Substitutions in a minibinder directed at a Flavobacteriales aspartate kinase

The target was aspartate kinase from Flavobacteriales, represented by a sequence that may be a single domain of the enzyme: MDQKTITLNKGEYVFCSIKDINDINMIDIVSSFKESEGYSIIISKEEAIKNSLHFYFVSAWITLEINSSLDSIGLTSAFSKELTEAGISCNVLAGYHHDHIFVPYHKKAKAMKILGDLFTSKK

The site comprised a lysine-rich helix near the C-terminus, the loop leading into it and several residues near the N-terminus. The starting design was a helical minibinder of 68 residues: NGELLTVVQMIYMFAKAARRAGFSEDEVEELANEMLDYLFENGLEYSSEQEFIEFARRFVAAAQAARQ

The two are predicted to dock like this:
Amino acid sequence: MDQKTITLNKGEYVFCSIKDINDINMIDIVSSFKESEGYSIIISKEEAIKNSLHFYFVSAWITLEINSSLDSIGLTSAFSKELTEAGISCNVLAGYHHDHIFVPYHKKAKAMKILGDLFTSKK
Amino acid sequence: NGELLTVVQMIYMFAKAARRAGFSEDEVEELANEMLDYLFENGLEYSSEQEFIEFARRFVAAAQAARQ
């Protein structure tokens, strides 16, 4: 079965909270979300360390290559449910073109297998 | 062989090699994560199942030796 519908992005990624978005080079920011406390950002572990940012855990970044507008009914919910049932915490980010899932870095192989199996069974 | 193996394909093939070497399911998961790190760090991609299986066997053999 062709599994090119999910991509494991290279690298380690972390969630940080910052007060001033201008303190971080925008090209290094994977995602930013404005909250009352400041900006919630996703950034590579390497860049977080270079900028002395605090983080609690390290994530792997998985992209669902299916366009968000084409086949989105219940898909991300099903993925989150399967990962959670397998004991894998996840954070979902809804992009304009794709949904993205962040899982504990040390669980990336298991997460990829679970998501790959789910794409296969959807057919 | 022009088409690259997917990450999921490589995980399945790698797990098979690790199980045949006697690793437990928890160990297979840990080794699969290490295998992926190795591929990324070295920019390695495979289009041949035979070449990937040979790599997987060497990787598993090294892990087996390290336990001794």
């Amino acid at each position: 079965m062709d599994q090119k519908t999910i991509t494991l992005n290279k690298g380690e990624y972390v969630f940080c909270s910052i007060k001033d978005i201008n303190d971080i080079n925008m090209i290094d920011i994977v995602s930013s979300f404005k909250e009352s406390e400041g900006y919630s950002i996703i950034i590579s572990k390497e860049e977080a360390i270079k900028n002395s940012l605090h983080f609690y855990f390290v994530s792997a970044w998985i992209t669902l290559e299916i366009n968000s507008s084409l086949d989105s009914i219940g898909l991300t919910s099903a993925f989150s449910k399967e990962l959670t049932e397998a004991g894998i915490s996840c954070n979902v980010l809804a992009g304009y073109h794709h949904d993205h899932i962040f899982v504990p870095y040390h669980k990336k192989a298991k997460a990829m297998k679970i998501l790959g199996d789910l794409f296969t069974s959807k057919k | 062989n022009g088409e690259l193996l997917t990450v999921v394909q490589m995980i399945y093939m790698f797990a098979k090699a690790a199980r045949r070497a006697g690793f437990s399911e928890d160990e297979v998961e840990e080794l699969a994560n290490e295998m992926l790190d190795y591929l990324f760090e070295n920019g390695l991609e495979y289009s041949s199942e035979q070449e990937f299986i040979e790599f997987a066997r060497r990787f598993v053999a090294a892990a087996q030796a390290a336990r001794q």

All structures and binding effects described here were predicted by computation, and none was observed in an experiment. Each mutant was compared with the template, meaning the best design up to that point.

The substitution E3P replaced a binder loop glutamate that had no steady contact with the target. The mutant was predicted to bind more weakly. Proline made no steady contact either, so the interface did not explain the loss.

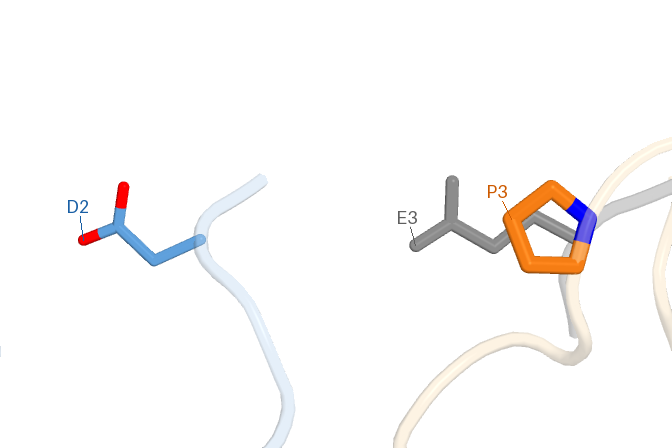
E3P near target D2, with the old side chain in gray, the new one in orange and the target in blue. Each close-up shows one of several predicted models, with close polar atoms joined by dashes; the text goes by what most predictions agree on, which may be fewer bonds.

L36K+D37F+F40L altered the binder's second helix. L36 had rested against target K108 and A109, D37 had formed a hydrogen bond to Y105 and a salt bridge with K108, and F40 had lain against L8 and K10, with a backbone hydrogen bond to the latter. The predicted effect was strongly negative, and the binder could not be placed reliably. Removing an acid and adding a lysine beside target K108 may have contributed.

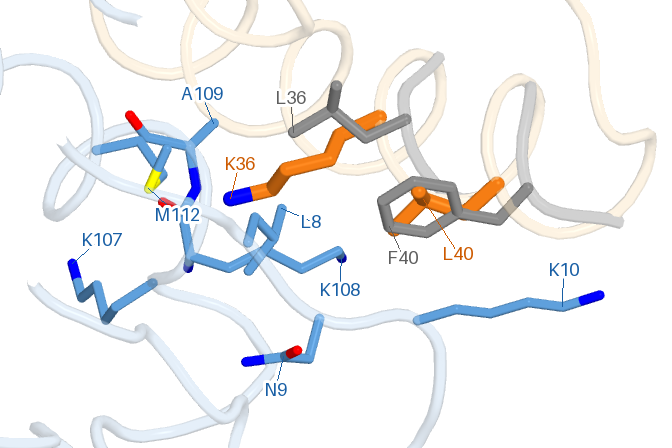
L36K and F40L on the template's pose, near target L8, K10, K108 and A109.

In E29R, arginine replaced a second-helix glutamate that paired with target K107 and leaned on K110. This mutant was predicted to bind much worse. No dependable binding geometry emerged, plausibly because a salt bridge had given way to a positive charge beside two lysines.

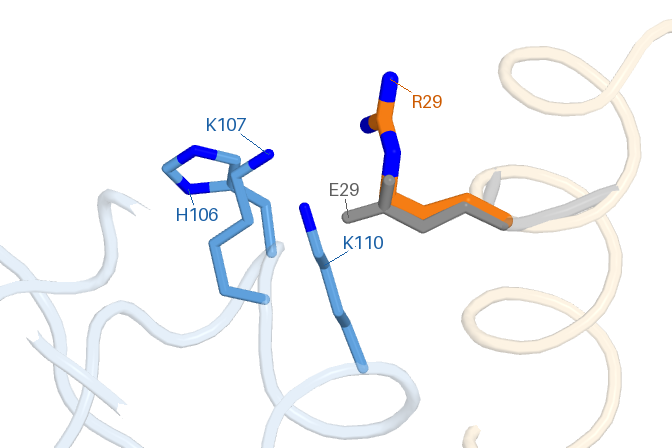
E29R on the template's pose, with target H106, K107 and K110.

Y12H+N33Q+D37F spanned two helices. Binder Y12 had touched target K113 and hydrogen-bonded to D117, N33 had hydrogen-bonded to the backbone of H106, K108 and A109, and D37 had engaged Y105 and K108. The combination was predicted to destabilize the complex severely, leaving its arrangement uncertain. All three polar attachments were altered, so none could be singled out.

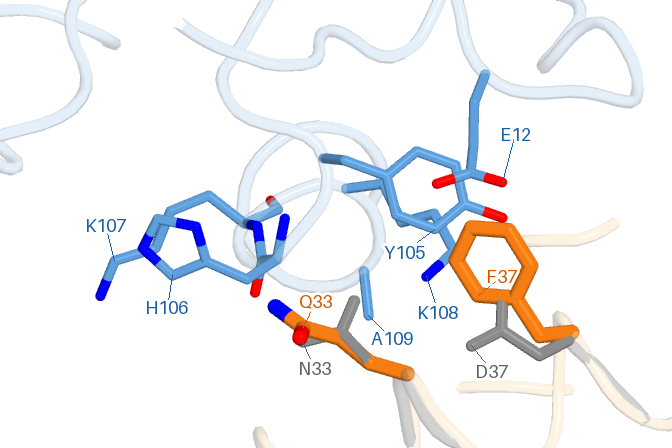
N33Q and D37F overlaid on the template, beside target Y105 to A109.

A32V+D37N+F40Y changed an alanine that only grazed target A109, the aspartate facing Y105 and K108, and the phenylalanine on L8 and K10. Much weaker binding was predicted, with no trustworthy placement. The lost charge or the added bulk could have been responsible.

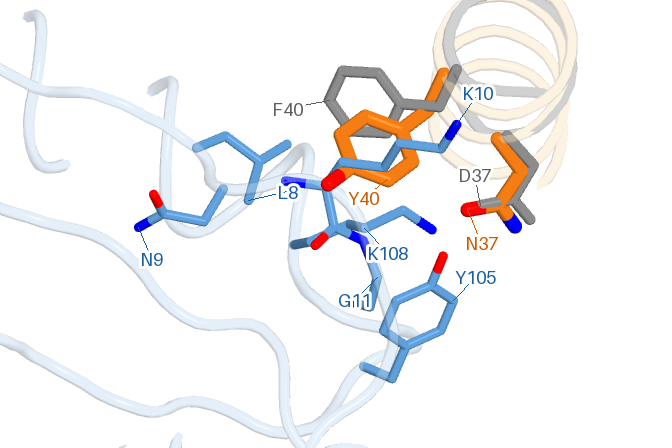
F40Y and D37N on the template's pose, near target L8, K10, Y105 and K108.

A32G removed the binder methyl group that brushed target A109. Its predicted effect was negative. Glycine kept the same marginal contact, so the cause may instead have been its poor ability to support a helix.

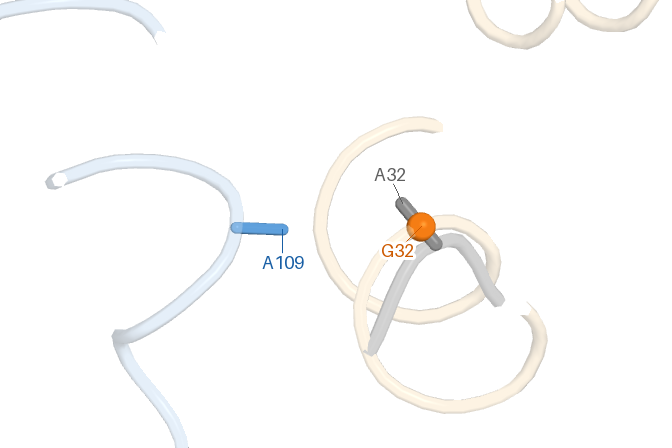
A32G beside target A109.

M10L+Y12R+R57Q replaced the tyrosine that met target K113 and D117, along with two residues lacking steady target contacts. The mutant was predicted to bind more tightly and became the template. R12 formed a salt bridge with target D117, while L10 and Q57 stayed out of contact. The new charge pair was the likeliest explanation, although it was not tested alone.

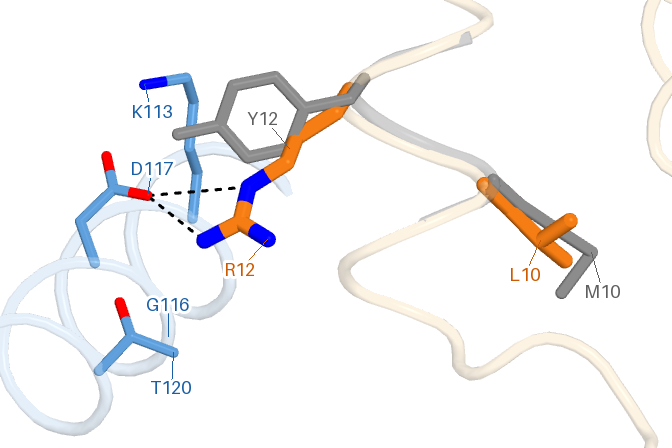
Y12R and M10L, with target K113, G116, D117 and T120.

E29Q exchanged the acid facing target K107 and K110 for an amide of similar size. The predicted effect was strongly negative, and no reliable complex was obtained. Together with E29R, this suggested that the position depended on negative charge, since preserving shape and polarity was insufficient.

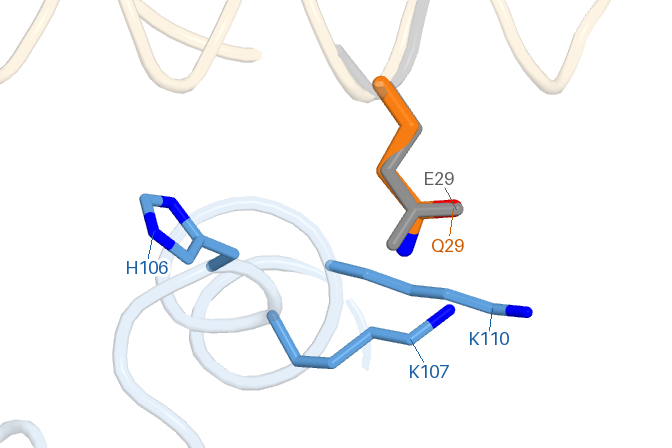
E29Q overlaid on the template, near target K107 and K110.

I11Y placed an aromatic ring in the first helix, where isoleucine had sat against target A109. It was predicted to bind far more weakly. Tyrosine reached target A109 and K113, but binder V8 lost contact with M112, and binder L36 with K108. The larger ring probably disturbed the fit of both helices.

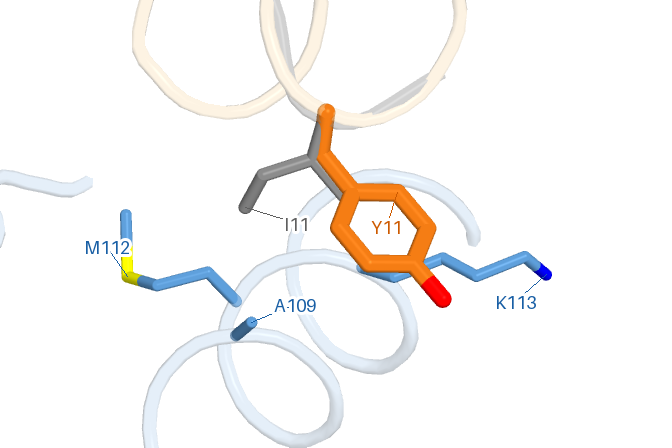
I11Y among target A109, M112 and K113.

V7T+A17V+N33D involved a valine touching target M112, an alanine without steady contact, and the asparagine bonded to the target backbone. The set was predicted to destabilize the complex greatly, and its geometry was unresolved. Unlike asparagine, an aspartate side chain cannot donate hydrogen bonds to backbone carbonyls, which offered one possible reason.

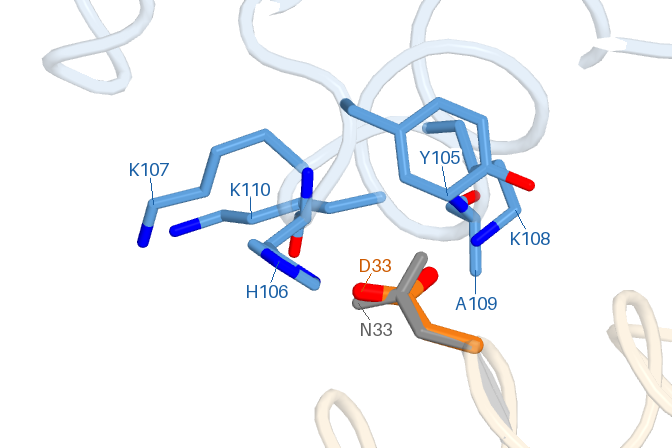
N33D on the template's pose, alongside target Y105 to K110.

In E29H+A32V+F40L, the original residues had paired with target K107, skimmed A109 and covered L8 and K10, respectively. Binding was predicted to be much worse. New contacts could not be assigned, but the result agreed with the earlier cost of removing the charge of binder E29.

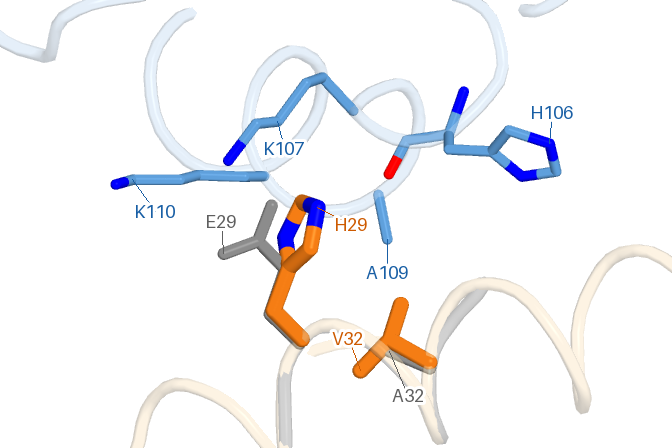
E29H and A32V overlaid on the template, near target K107, A109 and K110.

E29A+N33L+F40Q changed the binder's partners for target K107, for the backbone around H106, and for L8 and K10. A large negative effect was predicted, without a credible binding mode. The new side chains probably suited these surroundings poorly, being nonpolar at two polar positions and polar at a hydrophobic one.

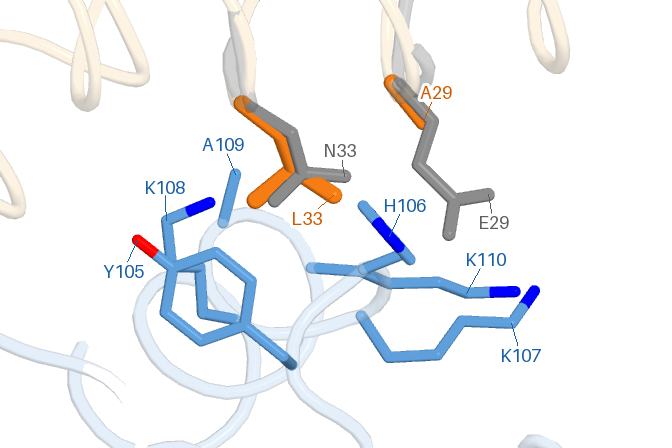
N33L and E29A on the template's pose, beside target Y105 to K110.

V7I+E29Q+D37N enlarged the valine on target M112 and neutralized the acids paired with K107 and K108. The mutant was predicted to bind far worse and could not be positioned with confidence. E29Q alone had done likewise, so little could be inferred about the other two substitutions.

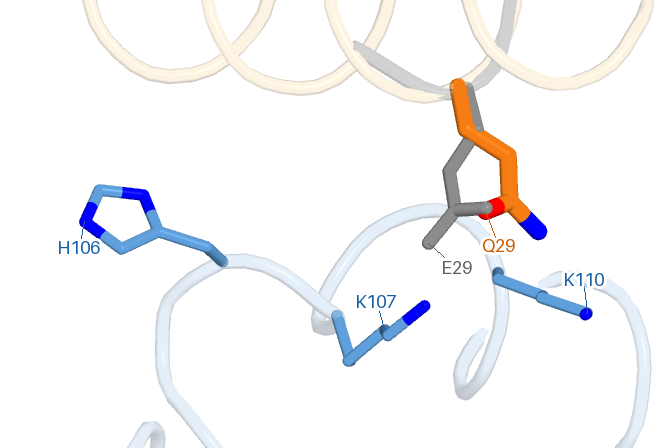
E29Q on the template's pose, with target H106, K107 and K110.

A15D introduced an acid into the first helix, where alanine had made no steady target contact. It was predicted to stabilize the complex and was carried into the template. D15 formed a salt bridge with target K113. Binder R19 also came close to that lysine, but the new attraction apparently outweighed any repulsion.

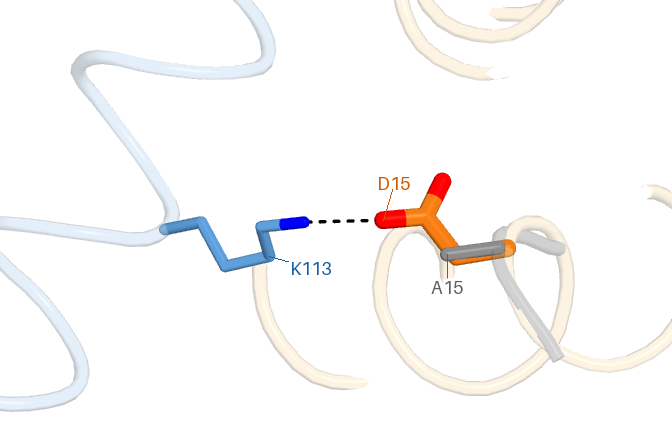
A15D beside target K113.

V7T gave the residue resting on target M112 a hydroxyl in place of a methyl group. Predicted binding was essentially unchanged, and the template was retained. Threonine touched target L8 and M112, while binder V8 gained contact with I6 and binder I11 with M112. A small branched side chain seemed sufficient, making V7T a less likely cause of the loss in V7T+A17V+N33D.

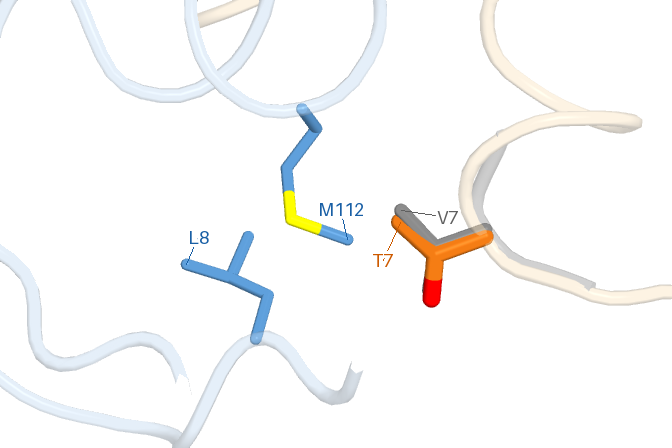
V7T with target L8 and M112.

S24N altered a binder loop residue with no persistent target contact. The predicted effect was neutral, and the substitution was not kept. Asparagine also stayed clear of the target. Elsewhere, binder V8 gained contact with target I6, while binder T6 lost its contact with Q3.

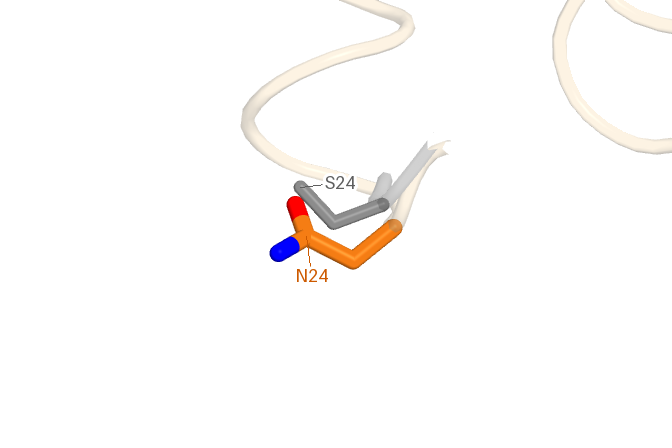
S24N, with no target residue near enough to be drawn.

A56S added a hydroxyl to a third-helix residue outside the interface. The mutant was predicted to bind about as well as the template, which remained in place. Serine likewise made no steady contact. Binder T6 again parted from target Q3, suggesting that this contact mattered little.

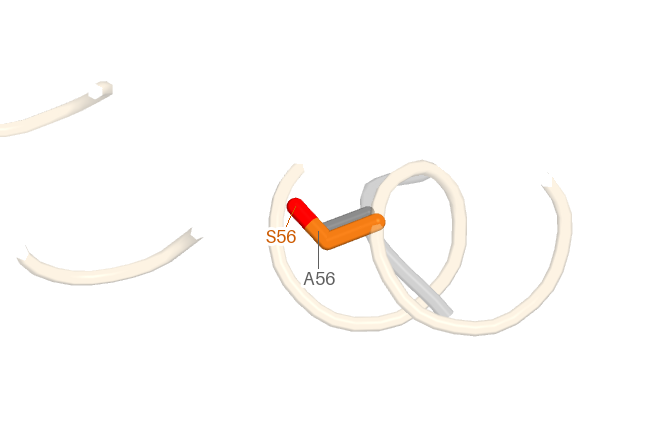
A56S, shown without any nearby target residue.

R12E+N33S+F40M replaced the arginine paired with target D117, the asparagine bonded to the backbone of H106, K108 and A109, and the phenylalanine on L8 and K10. Weaker binding was predicted. E12 now lay near the like charge of target D117, and S33 hydrogen-bonded only to K108. M40 preserved the contacts with target L8 and K10, and binder E29 additionally leaned on K107. Repulsion and reduced hydrogen bonding were both plausible causes.

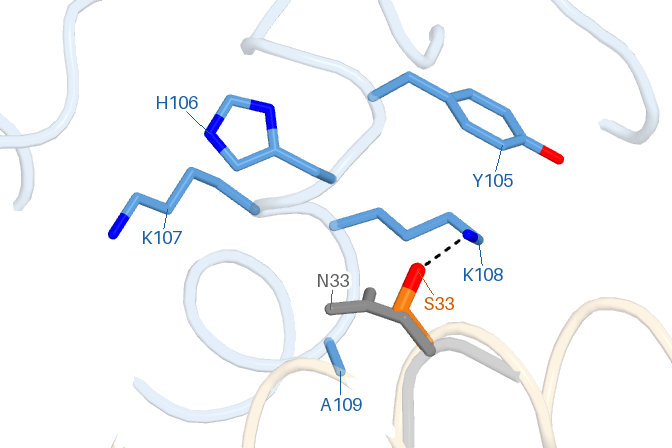
N33S alongside target Y105 to A109.

The best design overall carried M10L+Y12R+A15D+R57Q. It was predicted to bind much more tightly than the starting design, through a confidently modelled interface, and had this sequence: NGELLTVVQLIRMFDKAARRAGFSEDEVEELANEMLDYLFENGLEYSSEQEFIEFAQRFVAAAQAARQ

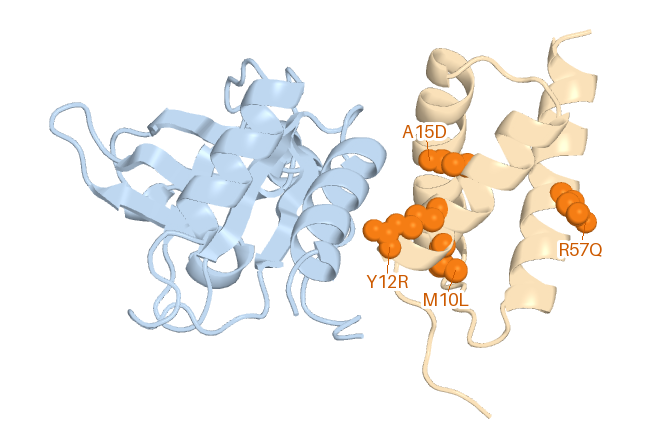
The final complex, with the target in pale blue, the binder in pale orange and side chains differing from the start as orange spheres.

The predictions favored a binder that complemented the target's charges, with acids at positions 15, 29 and 37 facing target K113, K107 and K108, and arginine at 12 facing D117. Single substitutions supported this at 15 and 29, whereas the evidence for 12 and 37 came from combinations. Asparagine at 33, also varied only in combination, appeared well suited to the target backbone at H106, K108 and A109.

Hydrophobic contact came from binder V7 and V8 on target M112, I11 and L36 around A109, and F40 on L8 and K10, with threonine tolerated at 7. The predictions disfavored neutralizing or reversing the charge at 29, a bulky tyrosine at 11, glycine at 32 and proline at 3, as well as every tested combination that replaced binder N33, D37 or F40.